Student: What surface does this minibinder cover on its target, cytosine deaminase from Alistipes?

Target: MPQLRKIASNLLWTPQGWVRHPLVGLAGDGSVRSVASCPEPDRLAFVEFRAGVLVPDFPVDFRAVFERFRAAPARPLDEWLPSVVTPGRGVLVLISGLDYDSLQPTAFTRIERL

Starting binder: SREEAERIGKTLLIDFTTIAEFYVRLNKDGQVTLEELREAHEESVRKLEEFVAGIDREVYEKYKRKIEEVFKKAEAAMRQ

Here is the predicted structure of the unmutated complex.
Amino acid sequence: MPQLRKIASNLLWTPQGWVRHPLVGLAGDGSVRSVASCPEPDRLAFVEFRAGVLVPDFPVDFRAVFERFRAAPARPLDEWLPSVVTPGRGVLVLISGLDYDSLQPTAFTRIERL
Amino acid sequence: SREEAERIGKTLLIDFTTIAEFYVRLNKDGQVTLEELREAHEESVRKLEEFVAGIDREVYEKYKRKIEEVFKKAEAAMRQ
């Protein structure tokens, strides 16, 4: 079956921990089909380089949910994410412009559905 | 503020350092070209201009130089 998209990024958050330099495969319906860290030298046709933090299984109403995080007292993203992610349900999002030291949003931070 | 500009600049530096490292690895298999590396460098400068230059020009110039060094090293690695 054809893979429609492969996304390379800086970080992927999962309930089991961080994946550095992930390569995530997406099906046409937006479901995550594969995750790899630090790709081996092989054919990487159709790879999108999307800088930021990937989060699987994020709520479909991701803008409203993320605005709650922005509005709440400051806390690191990875402390908050378990409260909103339900494994196996939701969409893949990219959170860009995050402060990597504090894992807190900046005025530059954006979220988008992939 | 300068502090905000520094945070954004640092994030962009980390992001594009990772991308440059991907390009060096992929070039070993002939999957990417020097032209594509140069395009990524240009995109990094466009993002610095968009998000940093309007806040603090000195911070913009600082991170532009840091990113330039990253892409210069990547280009050298790809030519070897």

Tutor: Mostly loops, plus strand residues such as Phe49. The binder's first helix stretches from target Asp99 and Tyr100 across to Pro39. All structures and binding effects here are computed, and however believable, none is measured.

Student: Is p.Gln31Asn a predicted upgrade over the starting design?

Tutor: No, it's a sideways move. In a binder loop, Gln31 hydrogen-bonds to the backbone of target Asp42 and Leu44 and leans on Arg43. The shorter asparagine keeps no lasting contact, suggesting those bonds add little. The start remains the incumbent.

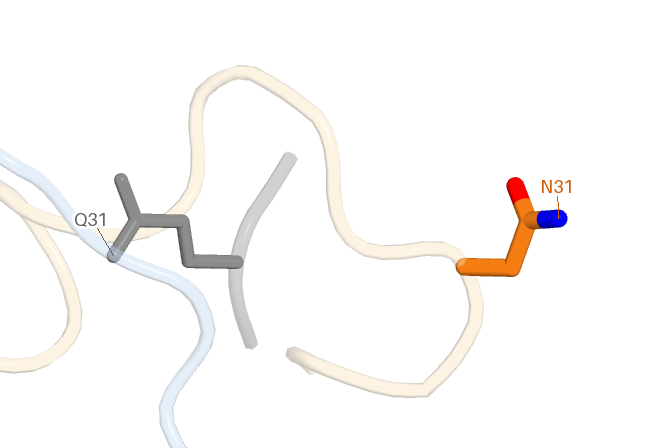
The p.Gln31Asn change, with the old side chain gray and the new orange; target residues, blue in close-ups, are too distant to appear. Throughout, dashed lines are the polar contacts of just the one model drawn; the text follows the consensus of the predictions, so the two can differ.

Student: In which direction does p.Lys10Arg push modelled binding?

Tutor: Nowhere; it stays put. Either positive side chain forms a salt bridge from the first helix to target Asp101. Lysine stays.

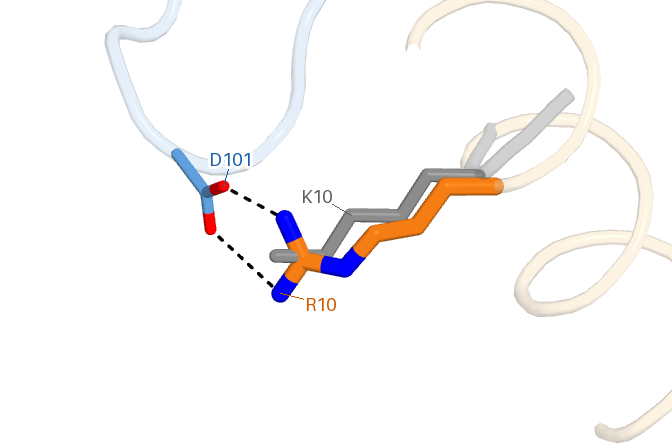
The p.Lys10Arg change beside target Asp101.

Student: I only have budget for variants expected to improve binding. Does p.Arg25Leu qualify?

Tutor: It doesn't; predicted binding goes down. Late in the first helix, Arg25 hydrogen-bonds to the backbone of target Pro39. Leucine is shorter, branched and unable to make that bond, and the variant has no reliable placement.

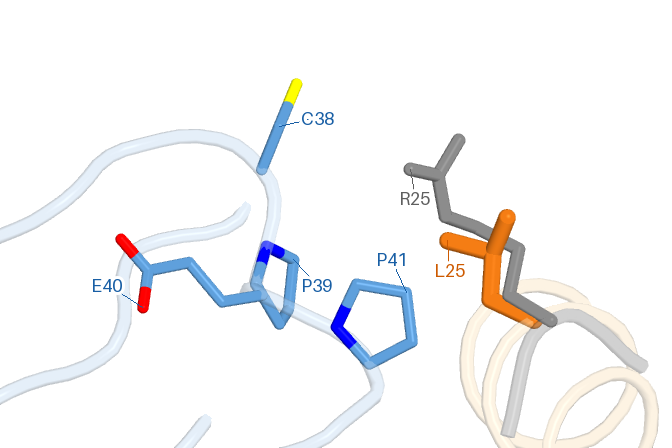
The p.Arg25Leu change near target Pro39 and Pro41.

Student: And p.Asp29Ala/p.Ser44Tyr: good idea or bad idea?

Tutor: Good idea; predicted affinity rises, making this the incumbent. Binder position 29 loses a faint contact with target Pro41, while Tyr44, on the second helix, newly grazes target Ala51. Binder Arg25 and Gln31 gain packing against target Pro41 and Ala45, respectively. Removing a negative charge near target Asp42 may help, but neither change is tested alone.

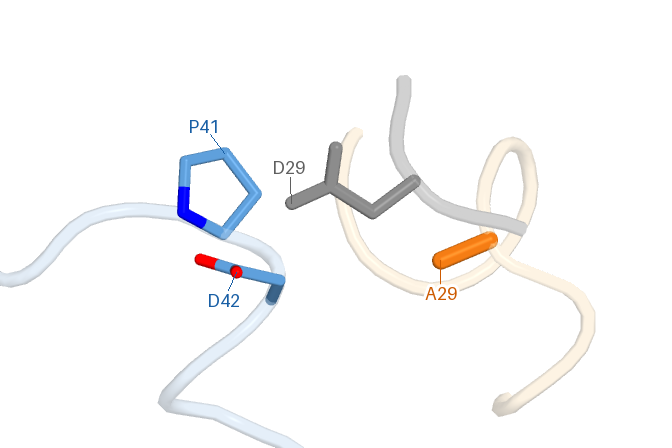
The p.Asp29Ala change near target Pro41 and Asp42.

Student: Is p.Asp15Phe an upgrade over the incumbent?

Tutor: No, it's a large predicted downgrade. Midway along the first helix, Asp15 rests against target Ala51 and Tyr100 and hydrogen-bonds to the tyrosine. Phenylalanine forfeits that bond and probably crowds the site; no convincing complex emerges.

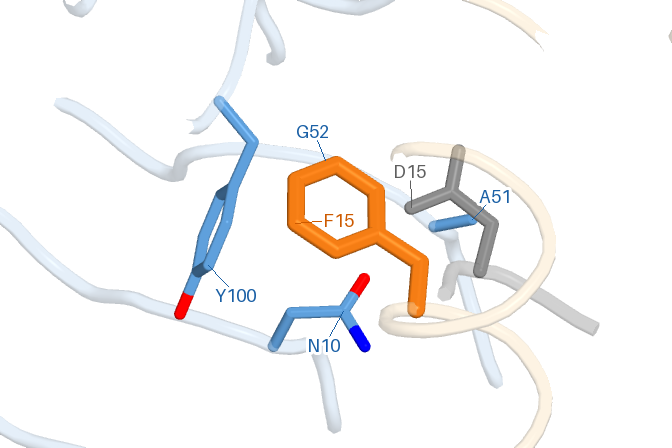
The p.Asp15Phe change near target Ala51 and Tyr100.

Student: Which way does p.Ile14Gln/p.Thr18Tyr/p.Asn27His push binding?

Tutor: Downward, in the prediction. Binder position 14 still meets target Tyr100, and 27 stays off the interface. Tyr18 lies against target Asn10 and His21 but lacks threonine's hydrogen bond to Asn10. That loss is a plausible cause, though the changes can't be separated.

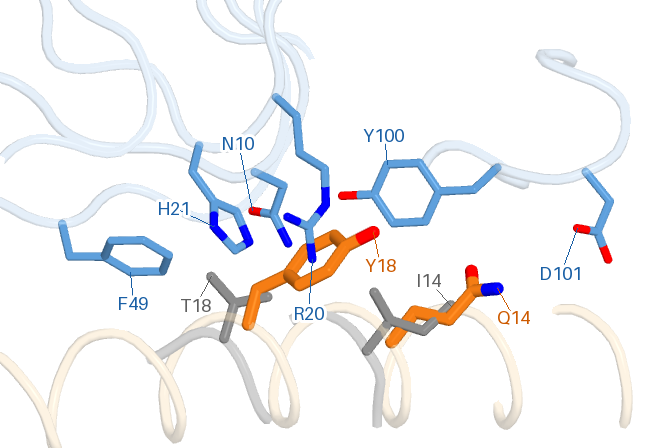
The p.Ile14Gln/p.Thr18Tyr changes near target Asn10, His21 and Tyr100.

Student: Does p.Arg7Glu qualify for my budget?

Tutor: It doesn't; predicted binding falls steeply. Early in the first helix, Arg7 packs against target Asp99 and forms a salt bridge with it. Glutamate puts like charges together, which likely explains why the binder no longer docks dependably.

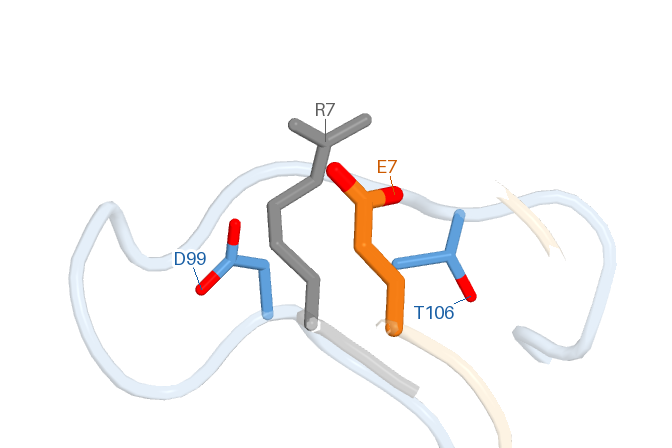
The p.Arg7Glu change near target Asp99 and Thr106.

Student: What about p.Arg25Ile, good idea or bad?

Tutor: Bad idea; modelled binding drops. Both the incumbent's arginine and the isoleucine sit against target Pro41, so the contacts don't explain the loss.

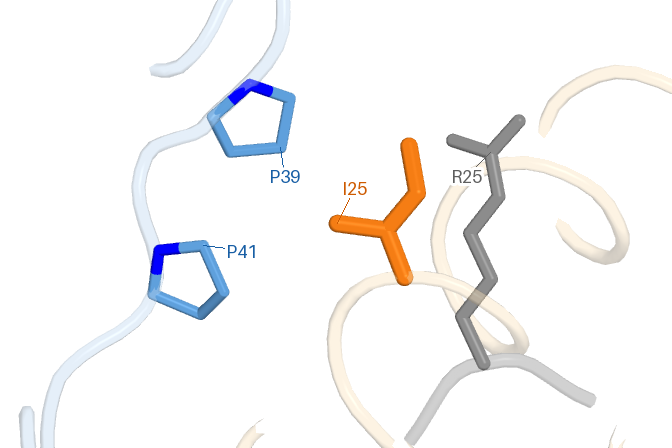
The p.Arg25Ile change beside target Pro39 and Pro41.

Student: Is p.Ile19Gln an upgrade?

Tutor: Yes, it's a predicted upgrade, and it carries forward. On the first helix, Ile19 only brushes target Ala51, whereas glutamine lies against target Phe49. Its longer reach may let it cover that aromatic ring.

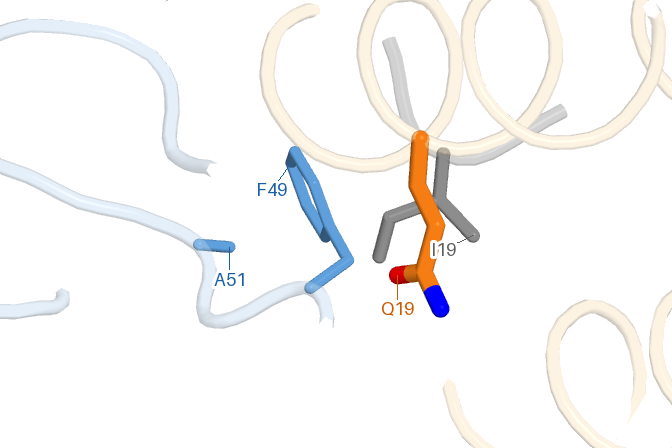
The p.Ile19Gln change near target Phe49 and Ala51.

Student: In which direction does p.Leu26Ala push binding?

Tutor: Upward, as modelled, so it's kept. Binder Leu26 touches target Phe49 in the starting design but has no stable partner in the incumbent. Alanine meets target Leu44, perhaps because a smaller side chain lets this end of the helix settle closer.

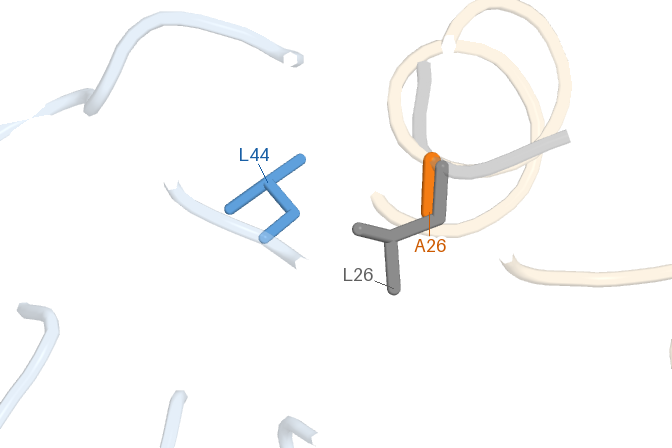
The p.Leu26Ala change beside target Leu44.

Student: Does p.Phe22Ala/p.Tyr23Asp/p.Arg25Glu earn a place in my budget?

Tutor: It doesn't; predicted binding plunges, with no trustworthy placement. In the incumbent, Phe22 nestles among target Ala8, Leu44, Val47 and Phe49. Binder Tyr23 skims target Phe49, and Arg25 bonds to the backbone of target Pro39. Stripping rings from a hydrophobic patch while adding two acids probably hurts, but the blame can't be divided.

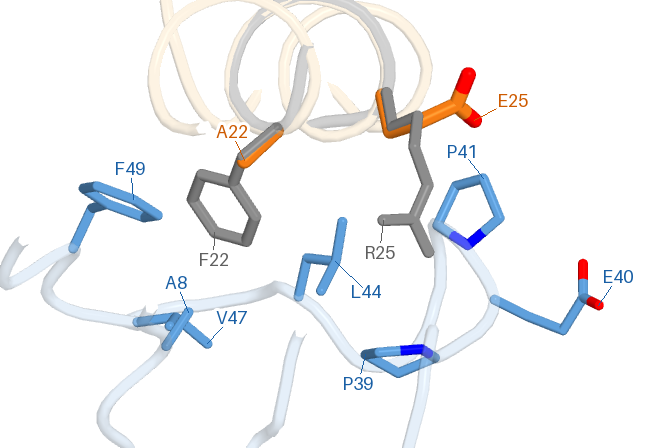
The p.Phe22Ala/p.Arg25Glu changes overlaid on the earlier pose, near target Pro39, Val47 and Phe49.

Student: On this incumbent, is p.Lys10Arg a good idea or a bad one?

Tutor: Neither, really. Predicted binding holds steady. Arginine now bridges to target Asp99 as well as Asp101, so an extra salt bridge need not bring a gain. Lysine stays.

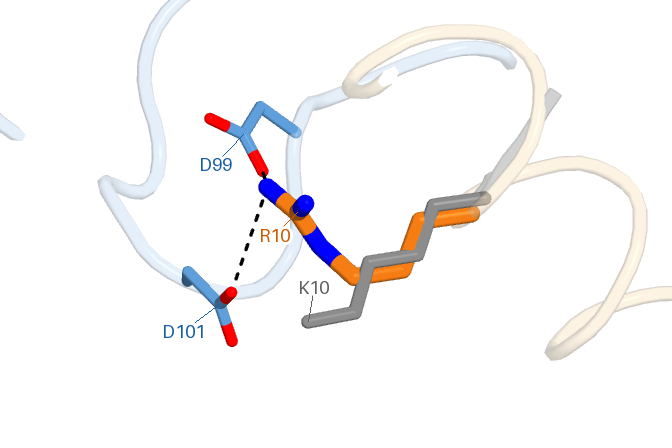
The p.Lys10Arg change near target Asp99 and Asp101.

Student: Is p.Phe71Tyr an upgrade?

Tutor: No, it's computed as a sideways move and isn't kept. Neither ring engages the target from the third helix, although binder Gln31 picks up contact with target Arg43.

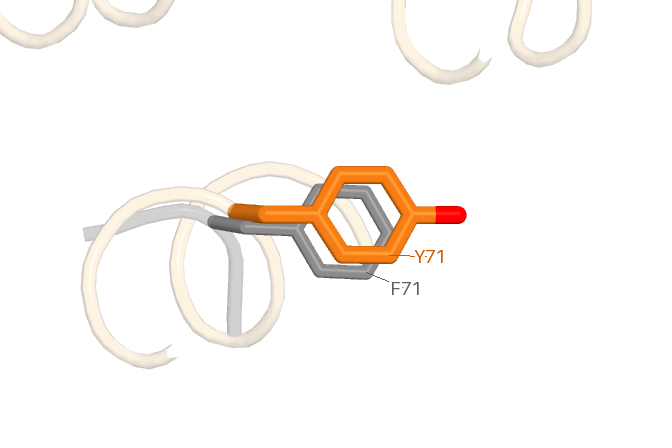
The p.Phe71Tyr change, with no target residue close enough to draw.

Student: Where does p.Lys10Arg/p.Thr11Phe/p.Phe51Ile send binding?

Tutor: Sharply downward in the prediction, leaving the docking uncertain. Binder Thr11 fits against target Gly97 and Tyr100 and hydrogen-bonds to the Leu98 backbone, while binder Phe51 meets target Phe108. Since p.Lys10Arg alone is neutral, suspicion falls on the others, particularly a bulky ring in threonine's place.

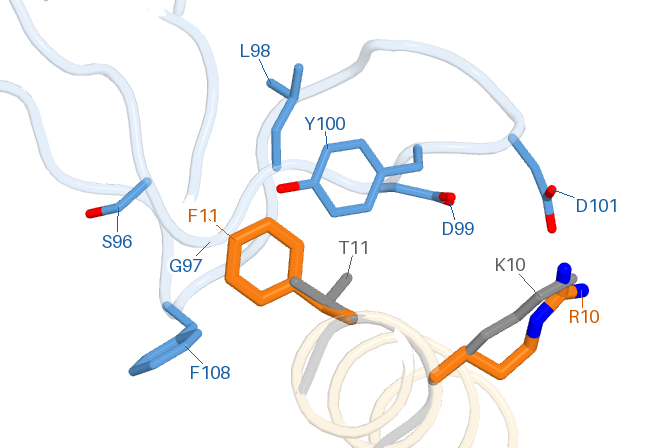
The p.Lys10Arg/p.Thr11Phe changes overlaid on the earlier pose, near target Leu98, Tyr100 and Asp101.

Student: Does p.Ile55Lys qualify for funding?

Tutor: It doesn't; expected binding is flat. This second-helix position has no persistent target contact with either side chain.

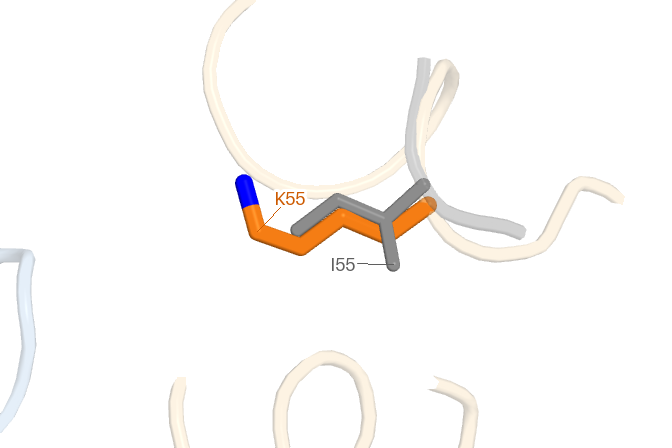
The p.Ile55Lys change, with no target residue in range.

Student: Then p.Arg25Met: good idea or bad?

Tutor: Neither; modelled binding holds, and arginine stays. Methionine trades the backbone hydrogen bond to target Pro39 for packing on that proline. Given the losses with leucine and isoleucine in earlier backgrounds, a long, flexible chain may matter more here than positive charge.

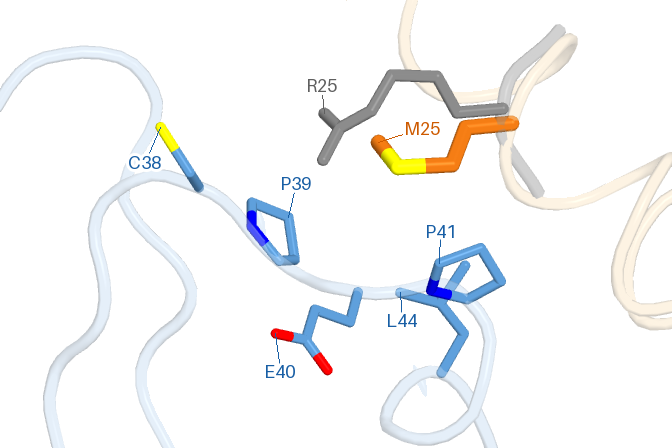
The p.Arg25Met change near target Pro39, Pro41 and Leu44.

Student: Is p.Glu39Arg/p.Leu48Ser/p.Phe51Arg an upgrade?

Tutor: Yes, a predicted upgrade, and all three second-helix changes join the incumbent. Positions 39 and 48 have no regular target contact before or after. Arg51 takes over the packing against target Phe108, while binder Leu12 loses touch with it. A cation against that aromatic ring could help, but no single change can claim the credit.

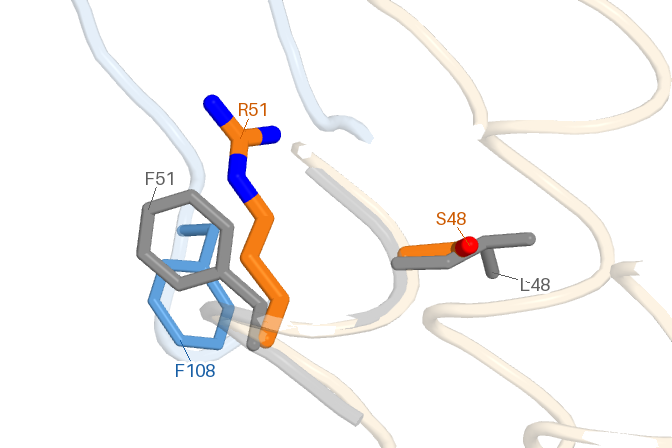
The p.Leu48Ser/p.Phe51Arg changes with target Phe108.

Student: In which direction does p.Lys10Glu/p.Gln31Leu/p.Tyr44Phe push binding?

Tutor: Far downward, by prediction, with no credible bound arrangement. The incumbent's Lys10 pairs with target Asp101, its Gln31 rests on target Arg43, and its Tyr44 just reaches target Ala51. Charge reversal beside Asp101 is the likeliest cause, though it isn't isolated.

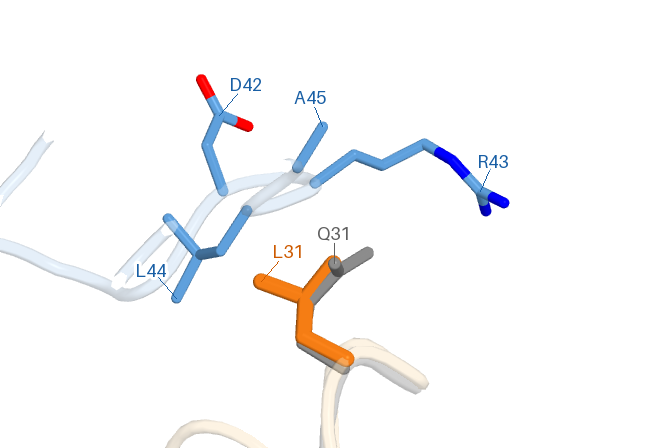
The p.Gln31Leu change overlaid on the earlier pose, near target Asp42 through Ala45.

Student: Does p.Gln31Tyr/p.Arg51Val make my budget?

Tutor: It doesn't; predicted binding is level. Tyr31 exchanges target Arg43 for Asp42, Leu44 and Ala45, and Val51 still touches target Phe108. Binder Glu4 gains a hydrogen bond to the backbone of target Ala107, and binder Leu12 and Ala26 regain target Phe108 and Leu44. These additions bring no net gain, but position 51 seems not to require arginine.

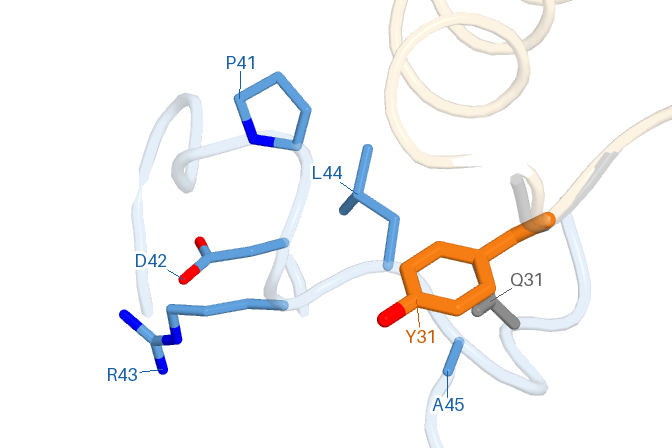
The p.Gln31Tyr change near target Asp42, Leu44 and Ala45.

Student: Which design comes out best?

Tutor: The one carrying p.Ile19Gln/p.Leu26Ala/p.Asp29Ala/p.Glu39Arg/p.Ser44Tyr/p.Leu48Ser/p.Phe51Arg. It is predicted to bind far better than the start, with a confidently modelled interface.

Final binder: SREEAERIGKTLLIDFTTQAEFYVRANKAGQVTLEELRRAHEEYVRKSEERVAGIDREVYEKYKRKIEEVFKKAEAAMRQ

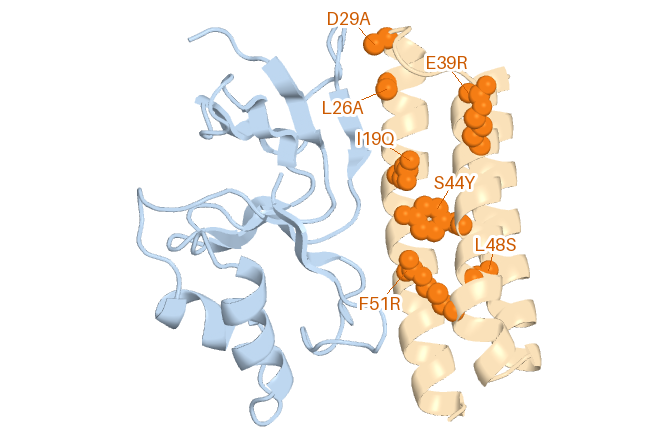
The final complex, with the target pale blue, the binder pale orange and side chains differing from the start as orange spheres.

Student: So what does this target want from a binder?

Tutor: The predictions favor a first helix with positive side chains at 7 and 10, facing target Asp99 and Asp101. They favor compact hydrogen-bonding residues at 11, 15 and 18, for the target's Leu98 backbone, Tyr100 and Asn10, and a hydrophobic ring at 22 against target Ala8, Val47 and Phe49. The evidence for 11, 18 and 22 comes only from contacts and combined changes.

They also prefer glutamine at binder position 19, alanine at 26 and a long, flexible chain at 25. Binder Ile8 and Ile14 supply nonpolar packing on target Phe108 and Tyr100, while binder positions 31 and 51 accept some variety. They disfavor acids facing the target's aspartates, bulky rings at the compact polar sites, and leucine or isoleucine at 25.